The surface this antibody Fv covers on a bacterial DNA methyltransferase is largely helical. One helix presents a tryptophan and a histidine, while a short strand near the N-terminus and neighbouring helices and loops offer backbone, hydrophobic side chains and charges.

Target sequence: MAVIQLSPFSKKVIETILKIPKGKVATYKQIAELAGKPQGARGVSWILHSCSTTYKLPWHRVLNSQGRISFEVESRNYREQKKKLEKEGVEFSADGKLDLLKFQWSKRPAKSKSQASKPKMFS

Starting heavy and light variable domains: VH: QVQLVQSGAEVKKPGSSVKVSCKASGYTFTDYGMNWVRQAPGQGLEYLGIIIPSPYGFNYNEKFKGRVTITADKSTSTAYMELSSLRSEDTAVYYCARAELDRRAGSISMDVWGQGTMVTVSS VL: DVVMTQSPLSLPVTLGQPASISCRSSQSLHSGWSSTFVYWFQQRPGQSPRRLIYQNSKLSSGVPDRFSGSGSGTDFTLKISRVEAEDVGVYYCMQELNSRATFGQGTKLEIK

Folding the sequences together gives this model.
């Protein structure tokens, strides 16, 4: 038997991945930032590897900052991830890249609190 | 060059604890994980667990839950494994082995091994 | 937990002849992202283990190309095309599904 002991960062990574909407993607760096550790992208990869089955993570919605699937092209994992994303309406170019402007989840890290609205818009 | 240098042999009595160190050199310690594996005399390899020094994370083999503690000290580039409530069955060589934190796979890998630390538990 | 079963456990081989070691997992080692790969390690007498193969079939640095790995699903194989005297030792397969490593029992390779 094996048991994973999760740090607070790891719990936040899991929670963040679970929130990625169907038809959207997030990068490893984006998830690390949302979980509070901007330099933690390698930890995101480890959580995906170690926890995806146990927590039923939508791991297929996570890819690199170049808009590419991280598995080797033609691998079983690559084909599975690509197929899952295509079923959700995500489109890849012929060279295996997706348009992050179109498909990346717009969620951003919380950086400030209690900021007042900007002046009125009668511009 | 990458090296993992472990602490020296230990002779322990049943019921006591042992803490084995693994000093890493020749690479950026926080870019990799550290696995622990043991081998009883004449027996096979048995996985104990892993520590990820940054961002912090760990995993233990359930067989050892409650008795094994795996830690790391980033300032000295040293990983530690402590086993408590020792029994004669814990007599083994204990190895550390580096884990590549490959973003694509999040792998255990064990690409570099320490020299081993003999722990003898006798009454 | 995933059980890795090696066959044979003892493998006497004539020098210069091929050798083959089988490793079977108790479940498929593919589960999407948490897919894992099989590793092969060699432990020469009196030494620490040495990684030979990672990701089922990739040779580690410094490993002679007479070693090869293959397999998928539940069945994995390490082959040595021509056994040399330095190949004496114990060979272990390992899986890492969900970052929870388990080893096979080991195969002791000896020269006849």
């Amino acid at each position: 038997m094996a048991v994973i002991q999760l740090s607070p960062f790891s719990k936040k990574v899991i929670e963040t991945i679970l929130k990625i909407p169907k038809g959207k993607v997030a990068t490893y760096k984006q998830i690390a930032e949302l979980a509070g550790k901007p330099q933690g992208a390698r930890g995101v990869s480890w959580i995906l590897h170690s926890c995806s089955t146990t927590y039923k993570l939508p791991w297929h919605r996570v890819l690199n900052s170049q808009g590419r699937i991280s598995f080797e092209v033609e691998s079983r994992n690559y084909r599975e991830q690509k197929k899952k994303l295509e079923k959700e309406g995500v489109e890849f170019s012929a060279d295996g890249k997706l348009d992050l402007l179109k498909f990346q989840w717009s969620k951003r890290p919380a950086k400030s609190k209690s900021q007042a609205s900007k002046p009125k818009m009668f511009s | 060059q990458v090296q993992l240098v472990q602490s020296g042999a230990e002779v322990k009595k049943p019921g006591s604890s042992v803490k084995v160190s693994c000093k890493a050199s020749g690479y950026t310690f926080t870019d990799y994980g550290m696995n622990w594996v043991r081998q009883a005399p004449g027996q096979g390899l048995e996985y104990l667990g892993i520590i990820i020094p940054s961002p912090y994370g760990f995993n233990y083999n359930e067989k050892f839950k409650g008795r094994v503690t795996i830690t790391a000290d980033k300032s000295t580039s040293t990983a530690y494994m402590e086993l408590s409530s020792l029994r004669s069955e814990d007599t083994a060589v204990y190895y550390c082995a580096r884990a590549e934190l490959d973003r694509r796979a999040g792998s255990i890998s064990m690409d570099v091994w320490g020299q081993g630390t003999m722990v003898t538990v006798s009454s | 937990d995933v059980v890795m079963t090696q066959s044979p456990l003892s493998l006497p081989v004539t020098l210069g002849q091929p050798a083959s070691i089988s490793c079977r997992s108790s479940q498929s080692l593919h589960s999407g992202w948490s897919s894992t790969f099989v590793y092969w390690f060699q432990q020469r007498p009196g030494q620490s283990p040495r990684r030979l193969i990672y990701q089922n079939s990739k040779l580690s640095s410094g490993v002679p190309d007479r070693f090869s790995g293959s397999g998928s699903g539940t069945d994995f194989t390490l082959k040595i095309s021509r056994v040399e005297a330095e190949d004496v030792g114990v060979y272990y397969c390992m899986q890492e599904l969900n970052s929870r490593a388990t080893f096979g029992q080991g195969t002791k390779l000896e020269i006849k």

Every structure and outcome here comes from computation rather than measurement. Numbering runs sequentially along each chain, not by an antibody scheme. Binder residues are marked heavy or light, and unmarked ones belong to the target. Each step is made on, and compared with, the template, meaning the best design so far.

The first step swaps heavy tyrosine 56 to aspartate, which is predicted neither to help nor to hurt binding. This CDR-H2 tyrosine makes a backbone hydrogen bond to Ser7, whereas aspartate only grazes Ser7 and Lys37. The ring seems dispensable, and the new charge forms no steady salt bridge. The template stays.

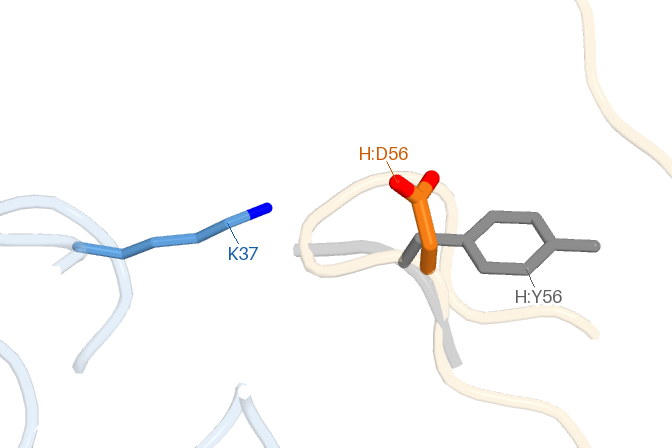
Heavy tyrosine 56 to aspartate beside Lys37, with the old side chain gray, the new one orange and the target blue. In every panel, a dashed line is a polar contact in that particular model; only those that persist from model to model count as bonds in the text.

Changing heavy alanine 105 to valine, in CDR-H3, leaves modelled binding about the same. A backbone hydrogen bond to His49 goes, as does the salt bridge from heavy Asp31 to Arg42. New contacts may compensate: heavy Glu100 with Arg42, heavy Leu101 with Trp46, and light Phe37 with His49. Alanine is kept.

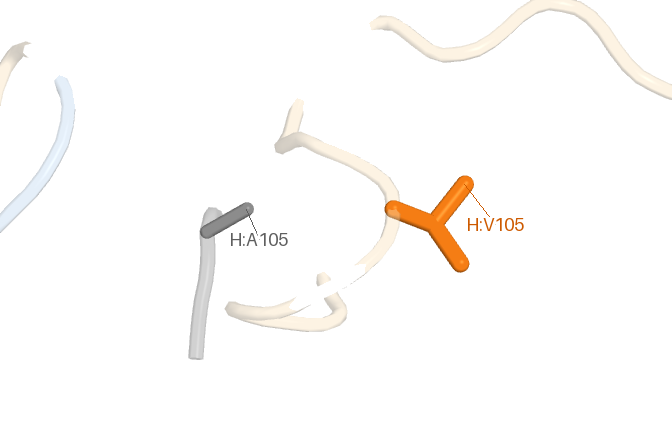
Heavy alanine 105 to valine, with the old binder laid onto the new pose.

In predicted binding, the light serine 99 to glycine variant is improved. Serine in this CDR-L3 position rests against Ser50, while glycine only skims Trp46, His49 and Ser50. The benefit may be indirect, with a more flexible backbone letting nearby loops settle. Heavy Ile108 now meets Trp46 and heavy Arg104 bonds to the Ser70 backbone, although the heavy Asp31 salt bridge and a hydrogen bond from light Trp33 to Leu48 are lost. This becomes the template.

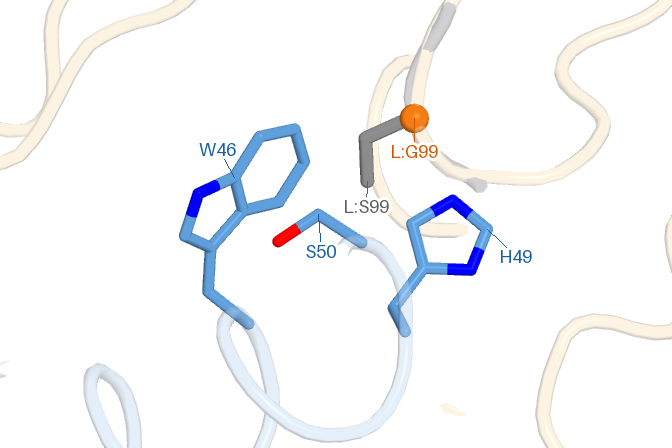
Light serine 99 to glycine, with Trp46, His49 and Ser50.

Heavy leucine 101 to asparagine is computed to be unfavorable. Both side chains, in CDR-H3, only brush Arg42 and Trp46, and the variant even gains contacts with Ala2, Val3 and Phe9, so the contacts do not explain the result. A polar amide may be costlier than leucine to shield from water. Leucine stays.

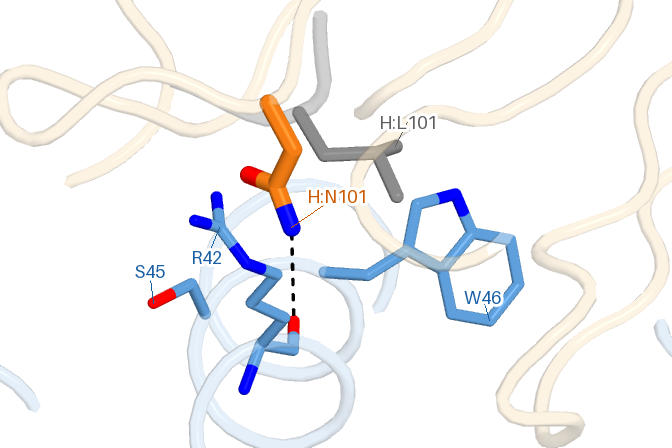
Heavy leucine 101 to asparagine, with Arg42, Ser45 and Trp46.

The expected effect of heavy arginine 103 to serine together with light arginine 100 to leucine is a large reduction in binding. The long heavy arginine lies against Tyr28 and Ser70, which serine hardly reaches. The light leucine picks up Ala2, but heavy Ile108 leaves Trp46 and light Asn98 loses its hydrogen bond to Thr53. Lost reach in CDR-H3 is a plausible cause, though the swaps cannot be separated. Neither is kept.

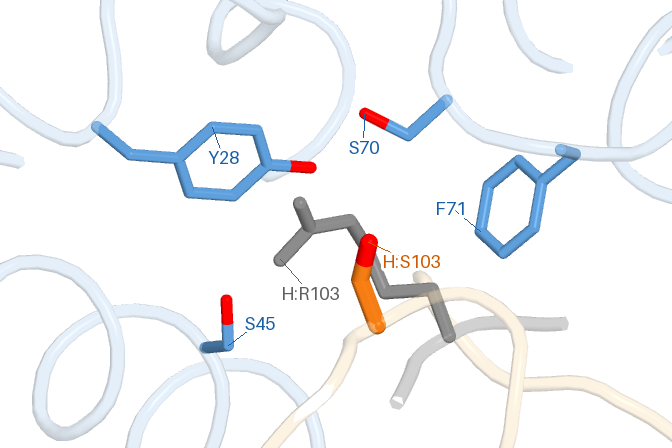
Heavy arginine 103 to serine, with Tyr28, Ser45, Ser70 and Phe71.

For heavy proline 55 to isoleucine, the prediction is no real difference. Both residues sit against Phe9 and Gly43, and isoleucine trades Gly40 for Ile47. It gains a backbone hydrogen bond to Ser7 as heavy Tyr56 loses one, which looks like an even exchange within CDR-H2. Proline remains.

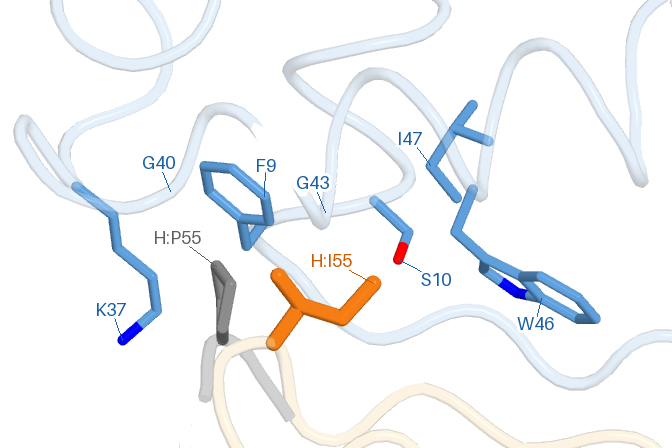
Heavy proline 55 to isoleucine, with Phe9, Gly40, Gly43 and Ile47.

The next step pairs heavy serine 54 to glutamate with heavy glycine 57 to leucine, which greatly helps predicted binding. Neither old residue has a lasting target contact. Glutamate now forms a salt bridge with Lys37, and leucine lays its hydrocarbon against Ile47 and Cys51. The pose shifts: heavy Asp31 regains its salt bridge and the heavy Pro55 backbone bonds to Ser7 and Ser10, while a few contacts go, including the bond from heavy Tyr56 to Ser7. Charge pairing, hydrophobic burial and the new seating may all contribute. Both swaps enter the template.

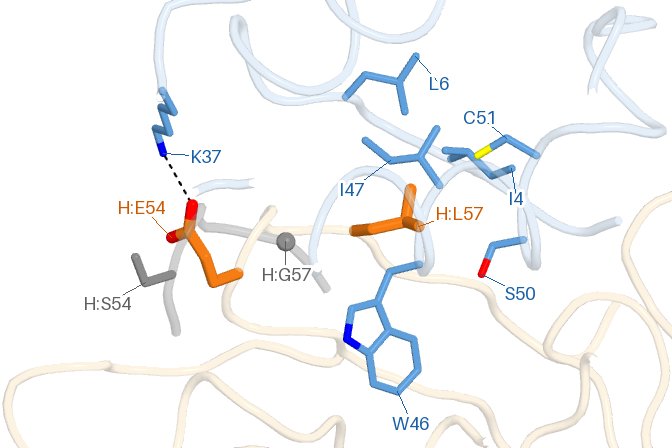
Heavy serine 54 to glutamate and glycine 57 to leucine, with Ile4, Leu6, Lys37, Ile47 and Cys51.

Swapping heavy tyrosine 56 to asparagine and heavy phenylalanine 58 to isoleucine makes the Fv bind better in the model. Heavy position 56 stays marginal. The isoleucine gives up phenylalanine's contact with Ile4 but keeps Gln5 and adds a backbone-to-backbone hydrogen bond with it, while heavy Leu57 reaches Leu6. Shedding two rings may let CDR-H2 lie closer along the target's strand. Both swaps are carried forward.

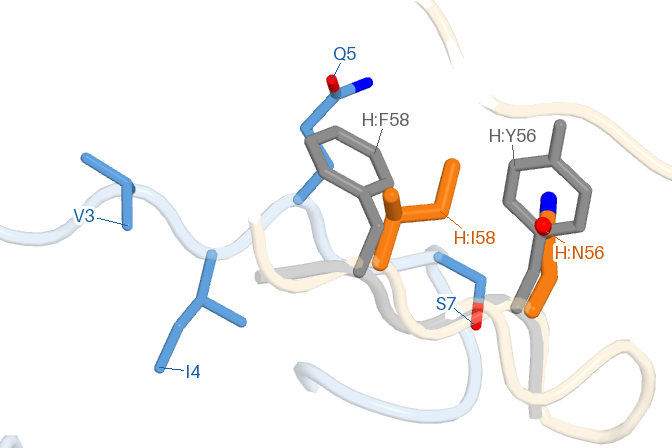
Heavy tyrosine 56 to asparagine and phenylalanine 58 to isoleucine, with Val3, Ile4, Gln5 and Ser7.

Predicted binding is severely impaired in the variant combining heavy asparagine 59 to valine with heavy leucine 101 to threonine. Valine keeps the contact with Ile4. In this template heavy Leu101 spans Ser45, Trp46 and His49, whereas the shorter threonine meets Arg42 and Trp46. CDR-H2 also loses contacts with Leu6 and Ser10. The earlier asparagine result suggests that losing leucine matters, but valine may share the blame. The template is unchanged.

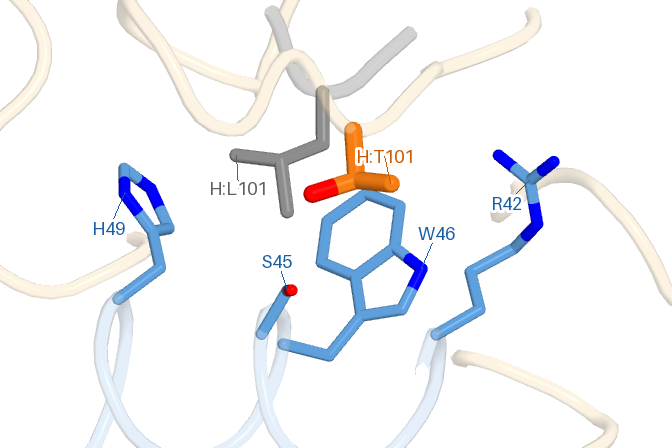
Heavy leucine 101 to threonine, with Arg42, Ser45, Trp46 and His49.

Heavy proline 55 to isoleucine, now with heavy isoleucine 108 to phenylalanine, has essentially no computed effect. Heavy position 55 keeps its backbone bonds and most of its packing, and phenylalanine in CDR-H3 covers the same Trp46 and His49 as before. Both sites seem to tolerate another hydrophobic shape, even though the heavy Glu54 salt bridge is lost. Neither swap is adopted.

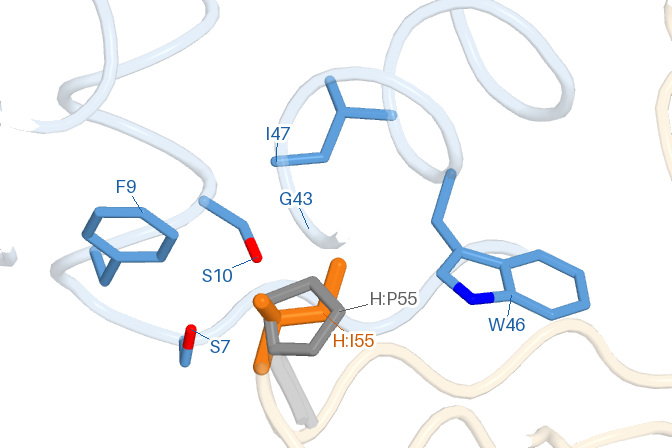
Heavy proline 55 to isoleucine, with Ser7, Phe9, Ser10, Gly43, Trp46 and Ile47.

Judged against the template, heavy serine 107 to asparagine plus light serine 34 to tyrosine reduces predicted binding. The asparagine remains peripheral. In CDR-L1, tyrosine replaces a hydrogen bond to His49 with packing against His49 and Phe71, and heavy Ile108 loses both Trp46 and His49. The larger side chains may crowd this part of the helix. Both serines stay.

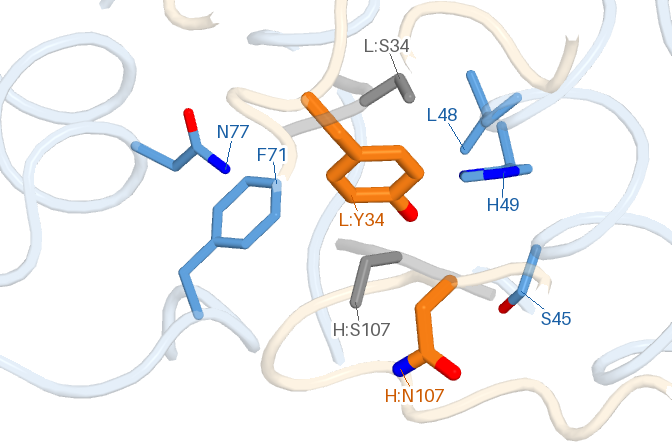
Light serine 34 to tyrosine and heavy serine 107 to asparagine, with Ser45, Leu48, His49, Phe71 and Asn77.

For light serine 35 to tyrosine, the computed call is about even. Serine hydrogen-bonds to Asn77, while tyrosine bonds to Arg76 and leans on both residues. There appears to be room for a ring here, but no net reward, so serine is retained.

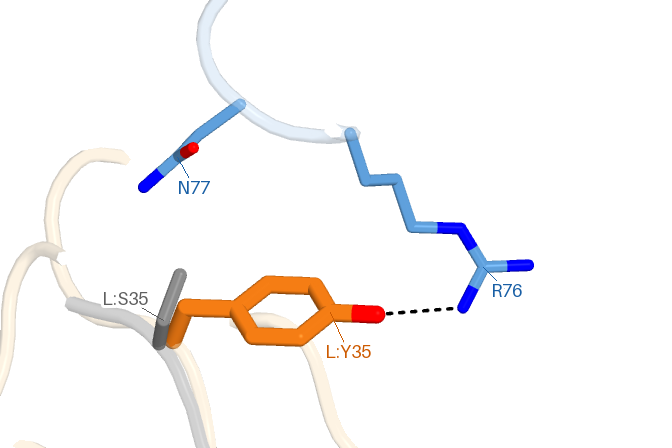
Light serine 35 to tyrosine, with Arg76 and Asn77.

Another step combines heavy glycine 33 to serine with heavy asparagine 59 to glutamate, which hurts modelled binding. In CDR-H1, serine loses glycine's faint contact with Trp46. Glutamate keeps Ile4 and adds hydrogen bonds to Trp46 and Ser50, yet heavy Glu54 loses its salt bridge and heavy Pro55 its bonds to Ser7 and Ser10. The local gains seem to come at the expense of the rest of CDR-H2. The pair is set aside.

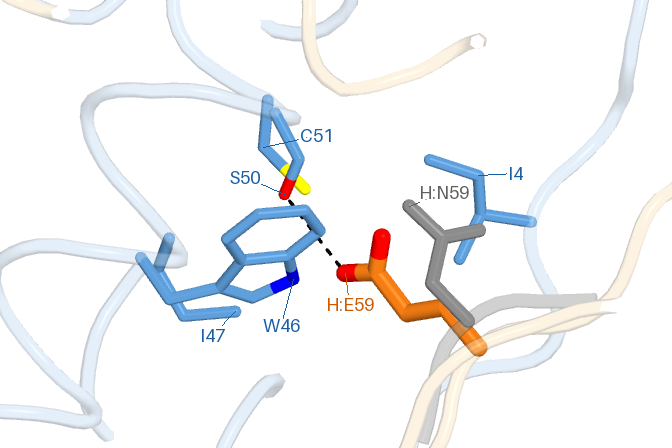
Heavy asparagine 59 to glutamate, with Ile4, Trp46 and Ser50, and the old binder laid onto the new pose.

Changing heavy leucine 57 to asparagine and heavy asparagine 59 to phenylalanine is expected to make binding far worse. Leucine nestles among Ile4, Leu6, Ile47 and Ser50. Its replacement keeps only Leu6 of these, touching Trp46 and bonding to Ser7 and Ser10 instead, while phenylalanine simply retains Ile4. Heavy Pro55 loses Ser10, Gly43 and Trp46. The polar bonds probably repay the lost burial poorly, though the new ring could also contribute. Neither swap is kept.

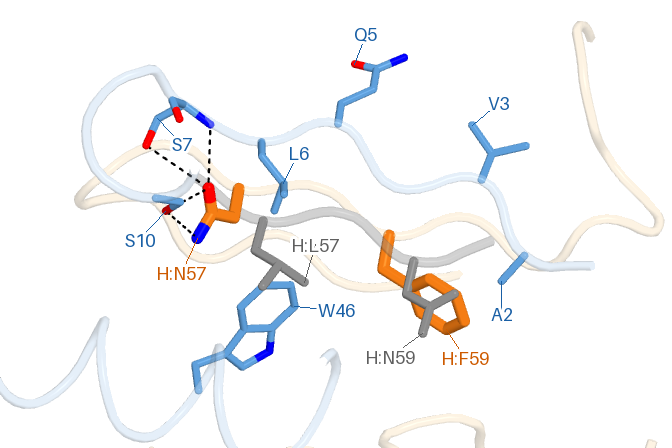
Heavy leucine 57 to asparagine and asparagine 59 to phenylalanine, with Leu6, Ser7, Ser10 and Trp46.

The best design of the series carries light Gly99 and heavy Glu54, Asn56, Leu57 and Ile58. It is predicted to bind far better than the start, and its interface is modelled with confidence.

Final sequences: VH: QVQLVQSGAEVKKPGSSVKVSCKASGYTFTDYGMNWVRQAPGQGLEYLGIIIPEPNLINYNEKFKGRVTITADKSTSTAYMELSSLRSEDTAVYYCARAELDRRAGSISMDVWGQGTMVTVSS VL: DVVMTQSPLSLPVTLGQPASISCRSSQSLHSGWSSTFVYWFQQRPGQSPRRLIYQNSKLSSGVPDRFSGSGSGTDFTLKISRVEAEDVGVYYCMQELNGRATFGQGTKLEIK

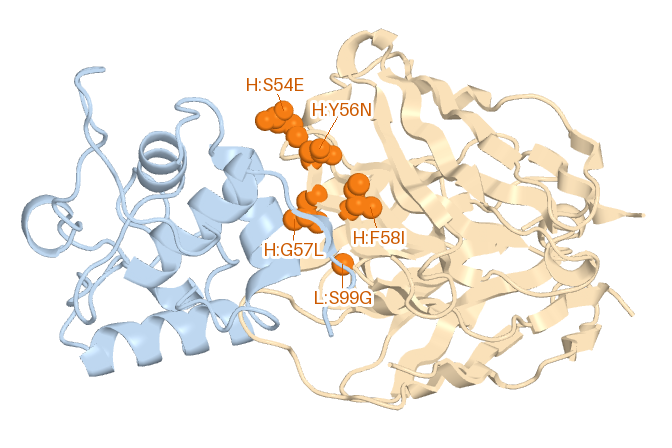
The final complex, with the target pale blue, the binder pale orange and side chains that differ from the start as orange spheres.

The predictions favor a binder that covers Trp46 and His49 with hydrophobic side chains: heavy Ile52, heavy Leu101, and isoleucine or phenylalanine at heavy 108. Light Trp33, never varied, adds broad packing around His49, light Ser34 supplies a hydrogen bond, and glycine is preferred to serine at light 99.

In CDR-H2 they favor proline or isoleucine at heavy 55 against Phe9, and the combination of glutamate at heavy 54 near Lys37 with leucine at heavy 57 between strand and helix. Asparagine and isoleucine at heavy 56 and 58 together suit backbone pairing with Gln5.

They argue against asparagine at heavy 101 and, with less certainty because the swaps come in pairs, against threonine there, a polar residue at heavy 57, shortening heavy Arg103, bulk at light 34, or replacing heavy Asn59. Added hydrogen bonds appear to be a poor trade when they disturb the packing and backbone contacts that seat CDR-H2.